# A minibinder on the strand edge of a plant glutaredoxin

The starting design was a 76-residue minibinder whose third strand lay alongside a strand of its target, a glutaredoxin from flowering plants (Mesangiospermae). All structures and binding outcomes here were computed, not measured.

Target sequence: MGSLLSSSIKMSKQELDAALKKAKELASSAPVVVFSKTYCGYCNRVKQLLTQVGASYKVVELDELSDGSQLQSALAHWTGRGTVPNVFIGGKQIGGCDTVVEKHQRNELLPLLQDAAATAKTSAQL

Starting binder: QSEFERVLRKLSPRQRRVFRRLYRRQRREHRHLRPRLRMEPFRDLNGRPFWQVSIEFYNARGRRVRVVFPPFPIAQ

Backbone model:
Amino acid sequence: MGSLLSSSIKMSKQELDAALKKAKELASSAPVVVFSKTYCGYCNRVKQLLTQVGASYKVVELDELSDGSQLQSALAHWTGRGTVPNVFIGGKQIGGCDTVVEKHQRNELLPLLQDAAATAKTSAQL
Amino acid sequence: QSEFERVLRKLSPRQRRVFRRLYRRQRREHRHLRPRLRMEPFRDLNGRPFWQVSIEFYNARGRRVRVVFPPFPIAQ
Repeated sequence: MGSLLSSSIKMSKQELDAALKKAKELASSAPVVVFSKTYCGYCNRVKQLLTQVGASYKVVELDELSDGSQLQSALAHWTGRGTVPNVFIGGKQIGGCDTVVEKHQRNELLPLLQDAAATAKTSAQL
Repeated sequence: QSEFERVLRKLSPRQRRVFRRLYRRQRREHRHLRPRLRMEPFRDLNGRPFWQVSIEFYNARGRRVRVVFPPFPIAQ
């Protein structure tokens, strides 16, 4: 309806390219990155789960960034997910709250977190 | 500087070593930004208490990124 046209009208090619570059850099900037909004309940559920399993994670609060809406549009363009939370582990998109919870329930979350932490230690001692 | 010392005072010697390592890593990654430490208690699903420590990085226009460290158990 109006959202696709609004995105095209509001962002130039240069603005989209810059937002895409930044979104990709942020998504790979730590073993775990959560794109989030401070008031989002599903975002808080994901953060709580990650904390409870002992993960360290980087949070990008889109509602607190001047370019947050541009980043969210870039994430939608790049990944197909325009909502928060949008979770990346080891630089790979995992999904939103439901997906992270499901992986945890299937005992798949901890291996992903451990692999991402091990890779970061080997390649980038940040 | 006082935020850093406040966090250290609440942590055990072992936890201080972990915290210092994590803090220094983040400061190197964002050395051109102003850091703010936050420390808040929380309880897990079993009621066990922890410190959630996080670092926020700011420029002149506002907060840019927040990193949450692994939780530190509160000794009882």

Binder residues R66 and V68 made backbone hydrogen bonds with target V59 and Y57. At one end of this pairing, binder R63 formed a salt bridge with target E64. At the other, binder F42, L45 and P71 rested against the target helix bearing T51 and Q52. Below, residues belong to the binder unless assigned to the target.

## The proline loop and the target helix

The first candidate, E29L, S54E, V67I and F69A, scored below the starting baseline. Only V67 had made substantial contact, against target K58, and isoleucine added bulk there, while F69A removed a ring from the following loop. The model could not place this binder with confidence, leaving the cause open.

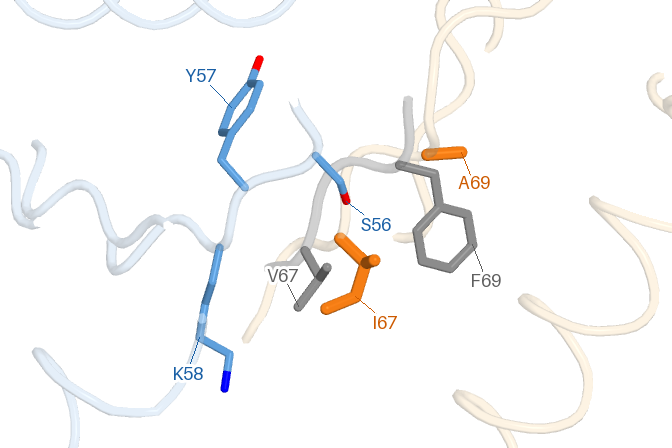
V67I and F69A near target S56, Y57 and K58, with old side chains gray, new ones orange and target residues blue. Here and below, any dashes link polar atoms that lie close in one sampled model; the description keeps to bonds found in a majority of the models.

With F42Y and L45S, predicted binding was reduced. F42, on the first strand, had leaned on target T51, and L45, in a loop, on target Q52. Both replacements added hydroxyls, and serine gave up most of leucine's nonpolar surface. Poorer packing was plausible, though no reliable pose emerged to show it.

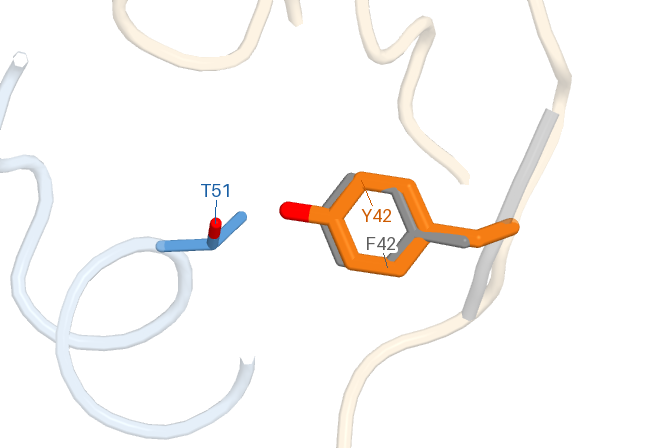
F42Y beside target T51, overlaid on the earlier pose.

F69Y with P70K underperformed in silico. F69 had only grazed the target, whereas P70 had sat against target S56. The new placement was uncertain, but trading a rigid proline for a flexible lysine may have loosened the loop.

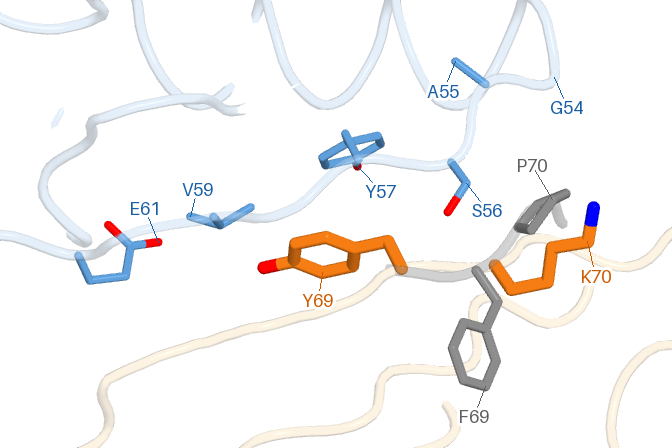
F69Y and P70K near target G54 through Y57, overlaid on the earlier pose.

Predicted affinity decreased with E29T, V68G, F69L and P71L. V68 had lain against target Y57, and P71 against target T51 and G54. Glycine can still make backbone hydrogen bonds, but it forms strands poorly and offers no side chain, which perhaps contributed to the lack of a convincing pose.

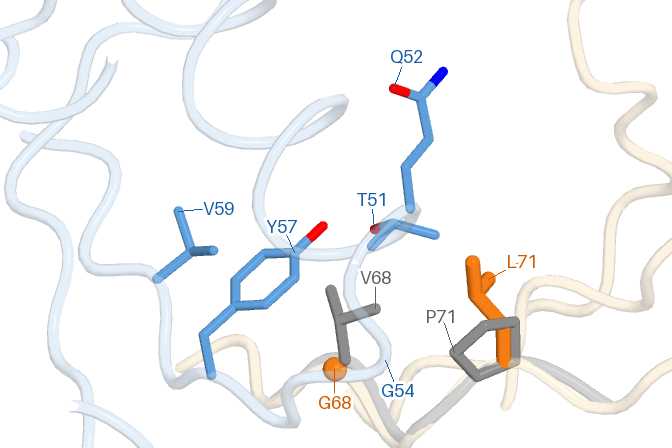
V68G and P71L near target T51, G54 and Y57, overlaid on the earlier pose.

The candidate carrying D44A and Q52N was less likely to bind, by the model. D44, on the first strand, had brushed target Q52, and binder Q52, on the second, had brushed target T51 and Y57. Such marginal contacts did not explain why the complex became uncertain.

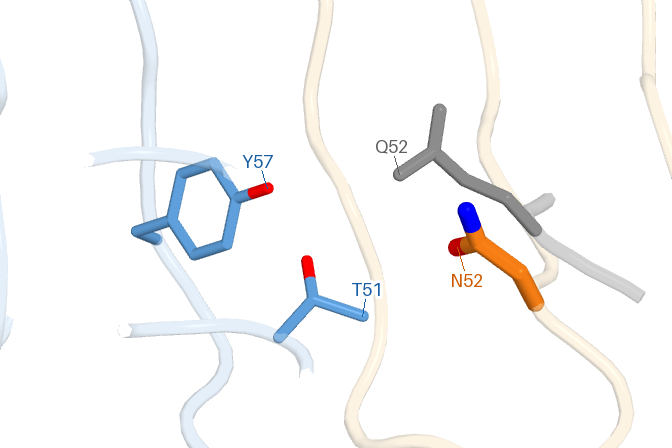
Binder change Q52N near target T51 and Y57.

## Across the binder's strands

R14A, N59D, V65L and F69M together outperformed the start in silico and became the baseline. Positions 14 and 59 had no lasting target contact, L65 met target K58 as valine had, and M69 remained peripheral. The gains lay elsewhere: R61 hydrogen-bonded to target S66, and R63 settled against target E64. The effect may have been indirect, and no single change could be credited.

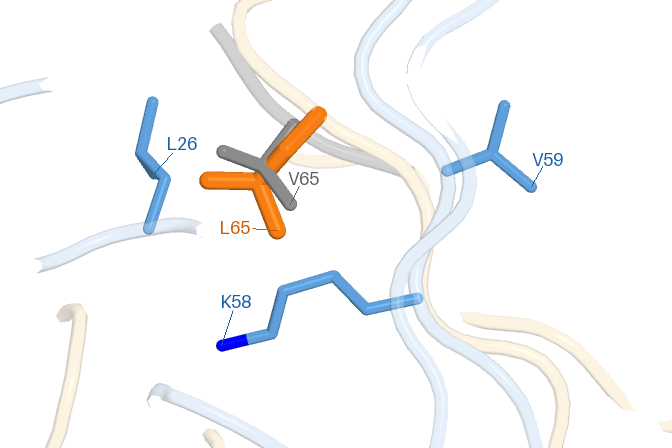
Binder change V65L near target L26, K58 and V59.

F42K alone improved predicted binding and was carried forward. Lysine gave up the phenylalanine's contact with target T51, and F50, on the second strand, took it over. That threonine thus kept an aromatic partner, possibly a better-placed one, while position 42 gained a side chain suited to solvent.

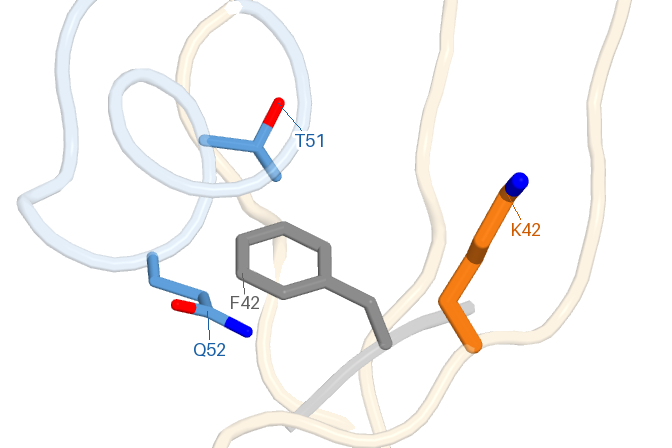
F42K near target T51 and Q52.

Next, F50L, Q52L, R66L and V68M scored far below the baseline. These removed the ring against target T51, the glutamine that now hydrogen-bonded to it, and an arginine that now formed a salt bridge with target E61. They also put flexible methionine in place of the valine against target Y57. With no trustworthy pose, any of these could have mattered.

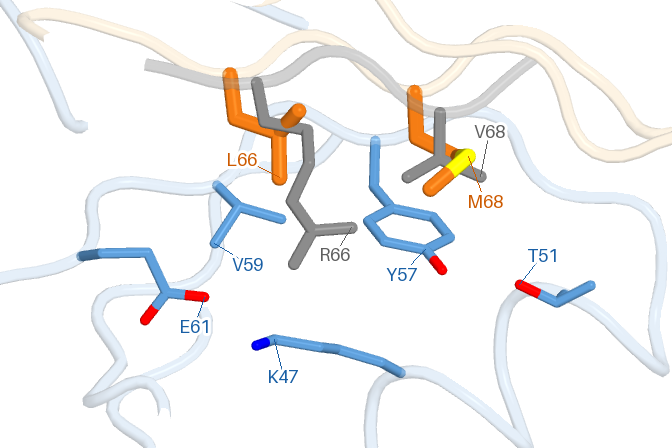
R66L and V68M near target K47, Y57, V59 and E61.

R64K with P70A sharply decreased predicted affinity. R64 had rested on target L65, close to the like charge of target K22, and lysine kept that charge in a shorter side chain. Alanine removed the proline ring from beside target S56. The binder could not be placed reliably, and a looser loop was again one possible reason.

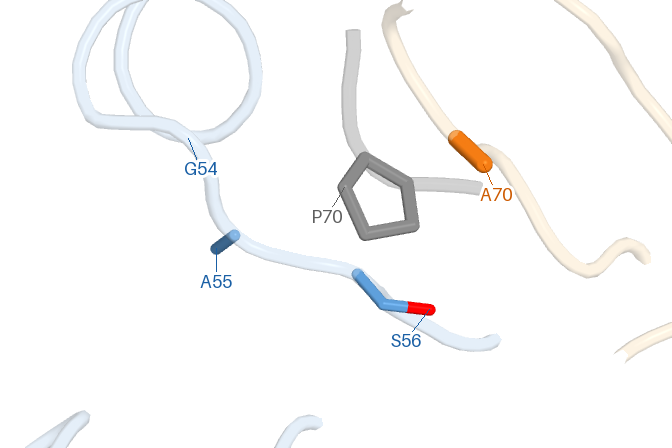
P70A near target G54, A55 and S56, overlaid on the earlier pose.

L45F, M69F, P70S and P71A made the design much less likely to bind, by the model. A bulkier ring replaced the leucine on target Q52, and the prolines that had met target S56 and G54 both disappeared. Losing their backbone constraint may explain why no clear docking arrangement remained.

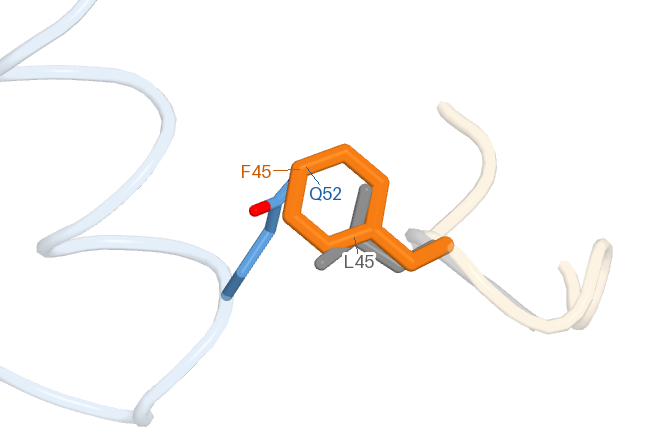
L45F beside target Q52, overlaid on the earlier pose.

## The third strand and its surroundings

R66Y on its own reduced predicted binding. Arginine had paired with the backbone of target V59 and reached target E61, despite the positive target K47 nearby. Tyrosine instead lay against target L26 in a shifted pose. R43 and L45 gained contacts around target Q48, but R63 lost its salt bridge, and L65 and V67 left target K58. This suggested that arginine helped keep the strands aligned.

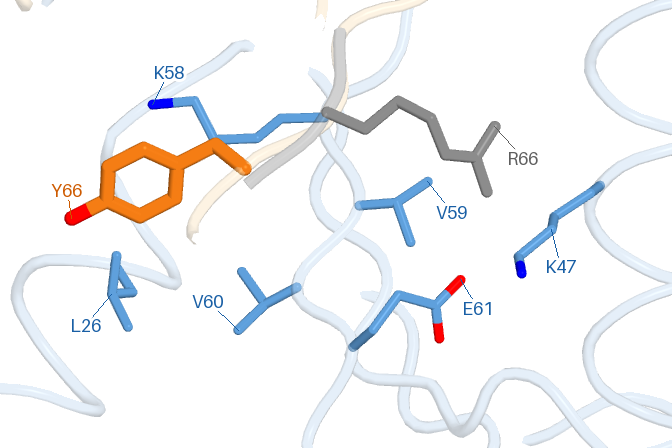
R66Y with target L26, K47, V59 and E61.

The combination R64M, L65D, R66I and P71H underperformed heavily in silico. It removed the charge partnering target E61 and the proline against target G54. Aspartate might have complemented target K58, but it is a poor strand former and lacks leucine's packing surface. No dependable pose was available to separate these effects.

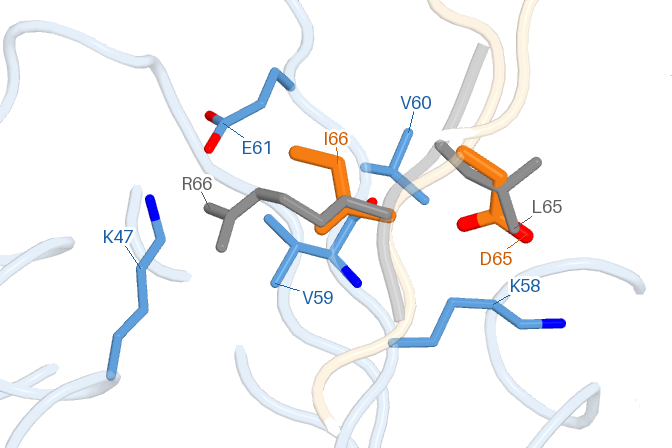
Binder changes R66I and L65D near target K58 through E61, overlaid on the earlier pose.

Predicted affinity increased with H30N and R63Q, and both were kept. Loop position 30 lost only a faint contact with target K58. Position 63 traded its salt bridge for packing against target L65 and S66, with hydrogen bonds to that serine's backbone and side chain, a job suited to an amide that both donates and accepts. R64 took over the bridge to target E64. Meanwhile, binder L65 moved from target K58 to target V60, and binder Q52 lost its bond to target T51. The new polar network seemed the likelier cause, although neither change was tested alone.

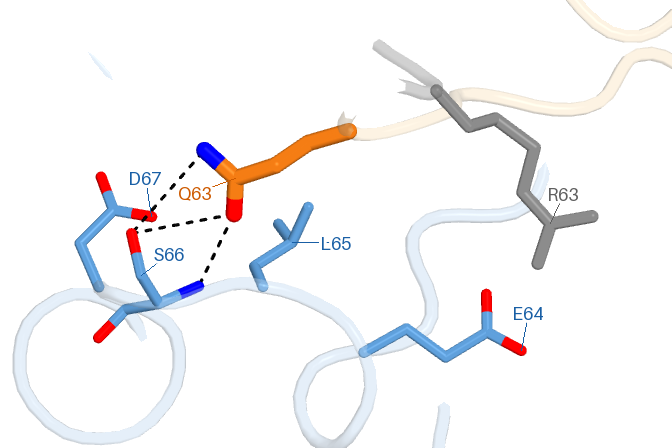
R63Q near target E64, L65, S66 and D67, with the old binder overlaid on the new pose.

Q63N with R66P greatly reduced predicted binding. Asparagine keeps the amide but is one carbon shorter, perhaps too short to reach target S66. Proline lacks both the backbone NH used in strand pairing and a charge for target E61, making it an unlikely fit opposite target V59. The model found no assured placement.

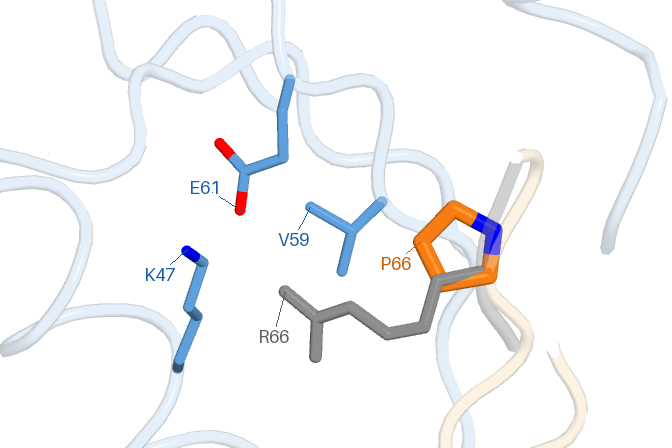
R66P near target K47, V59 and E61, overlaid on the earlier pose.

The candidate with E29Y, F50S, Q52L and R64K scored far below the baseline. E29, on the second helix, and binder Q52 had made little or no contact. Serine removed the ring covering target T51, and lysine may have reproduced arginine's bridge to target E64 poorly. The pose was too uncertain to confirm either explanation.

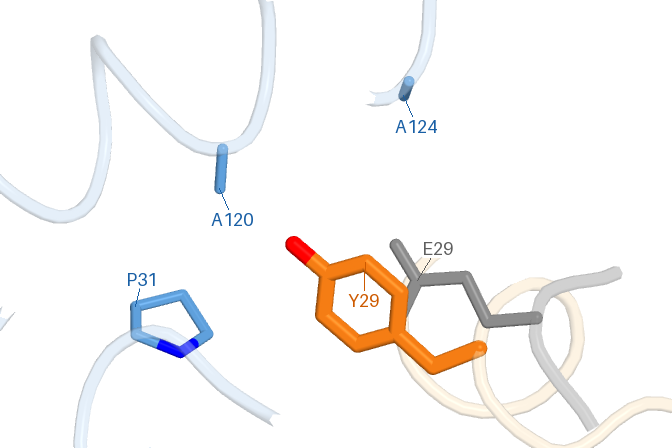
E29Y with target P31, A120 and A124.

With E29I and M69Y, predicted affinity decreased steeply. Position 29 still had no lasting contact, and tyrosine skimmed target A55 and S56 much as methionine had. Farther away, Q63 lost its hydrogen bonds to target S66. That loss may have mattered, but the local contacts did not explain it.

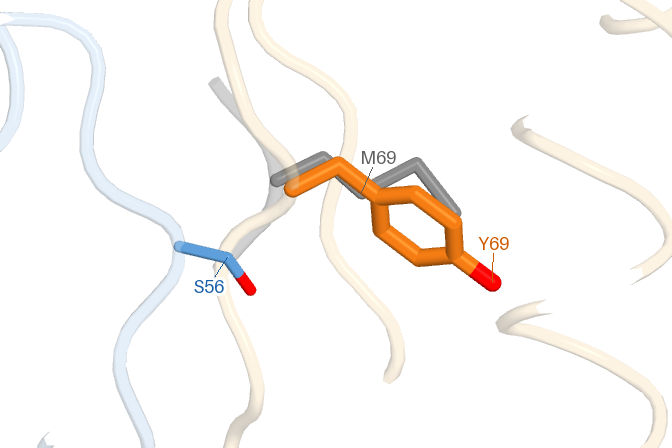
M69Y beside target S56.

R34T with L65V was more likely to bind, by the model, and became the baseline. Position 34, on the first strand, stayed out of the interface. Leucine had by now been pressing against target L26 and V60, whereas valine only lightly touched these and target V59. Since contact diminished, the benefit may have come from the preference of β-branched valine for strands.

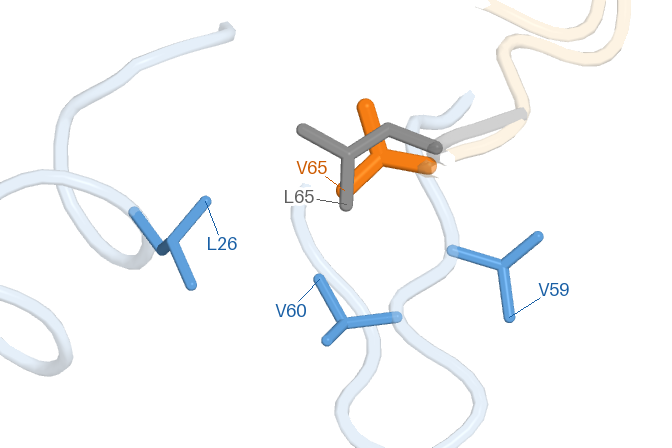
Binder change L65V near target L26, V59 and V60.

V65L, the reverse change with T34 retained, underperformed in silico. Leucine regained its packing against target L26 and V60, but L45 lost contact with target Q52. This isolated valine as the preferred residue in this setting, perhaps because extra bulk disturbed the fit elsewhere. It also suggested that the earlier gain accompanying V65L could have come from the other changes.

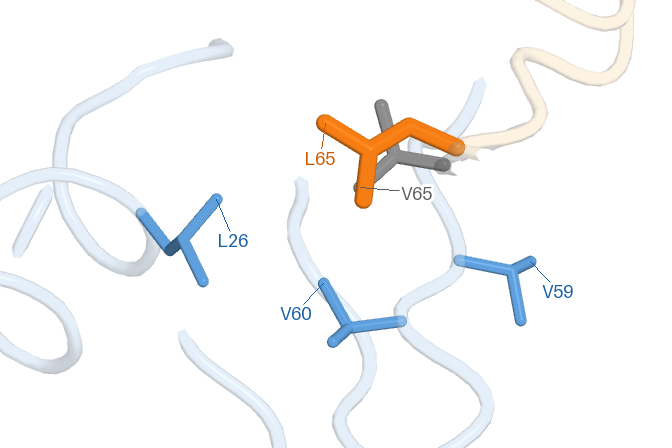
Binder change V65L beside target L26, V59 and V60.

## The whole interface

The best design was the candidate that introduced R34T and L65V, and it scored far above the start, with a confidently predicted interface. It carried R14A, H30N, R34T, F42K, N59D, R63Q and F69M, with position 65 back at valine.

Final binder: QSEFERVLRKLSPAQRRVFRRLYRRQRRENRHLTPRLRMEPKRDLNGRPFWQVSIEFYDARGQRVRVVMPPFPIAQ

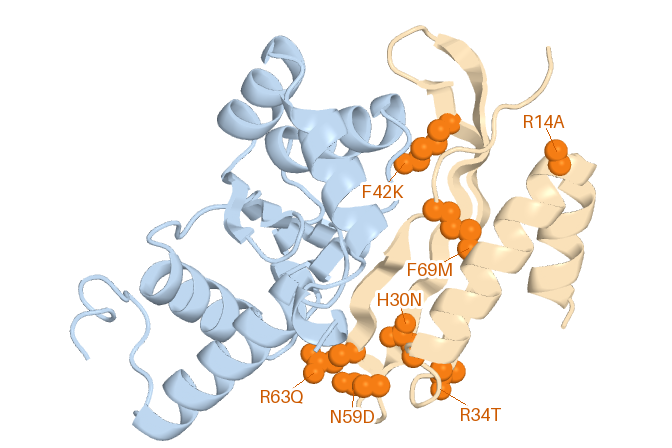
The final complex, with the target pale blue, the binder pale orange and side chains that differ from the start as orange spheres.

The predictions favored a binder strand paired with target Y57 and V59 through V68 and R66, with compact valines also at 65 and 67. They favored arginines at 64 and 66 for the acidic target E64 and E61, and glutamine at 63 for target S66. At the other end, they favored nonpolar cover from L45 on target Q48 and Q52 and from F50 on target T51, with lysine over phenylalanine at 42. Rigid P70 and P71 completed the site against target S56 and G54.

The changes to avoid, by the model, were tyrosine at 66 and leucine at 65, each tested alone. Combined changes argued less directly against glycine or proline in the paired strand, replacing the loop prolines, removing the F50 ring, and tyrosine at 69.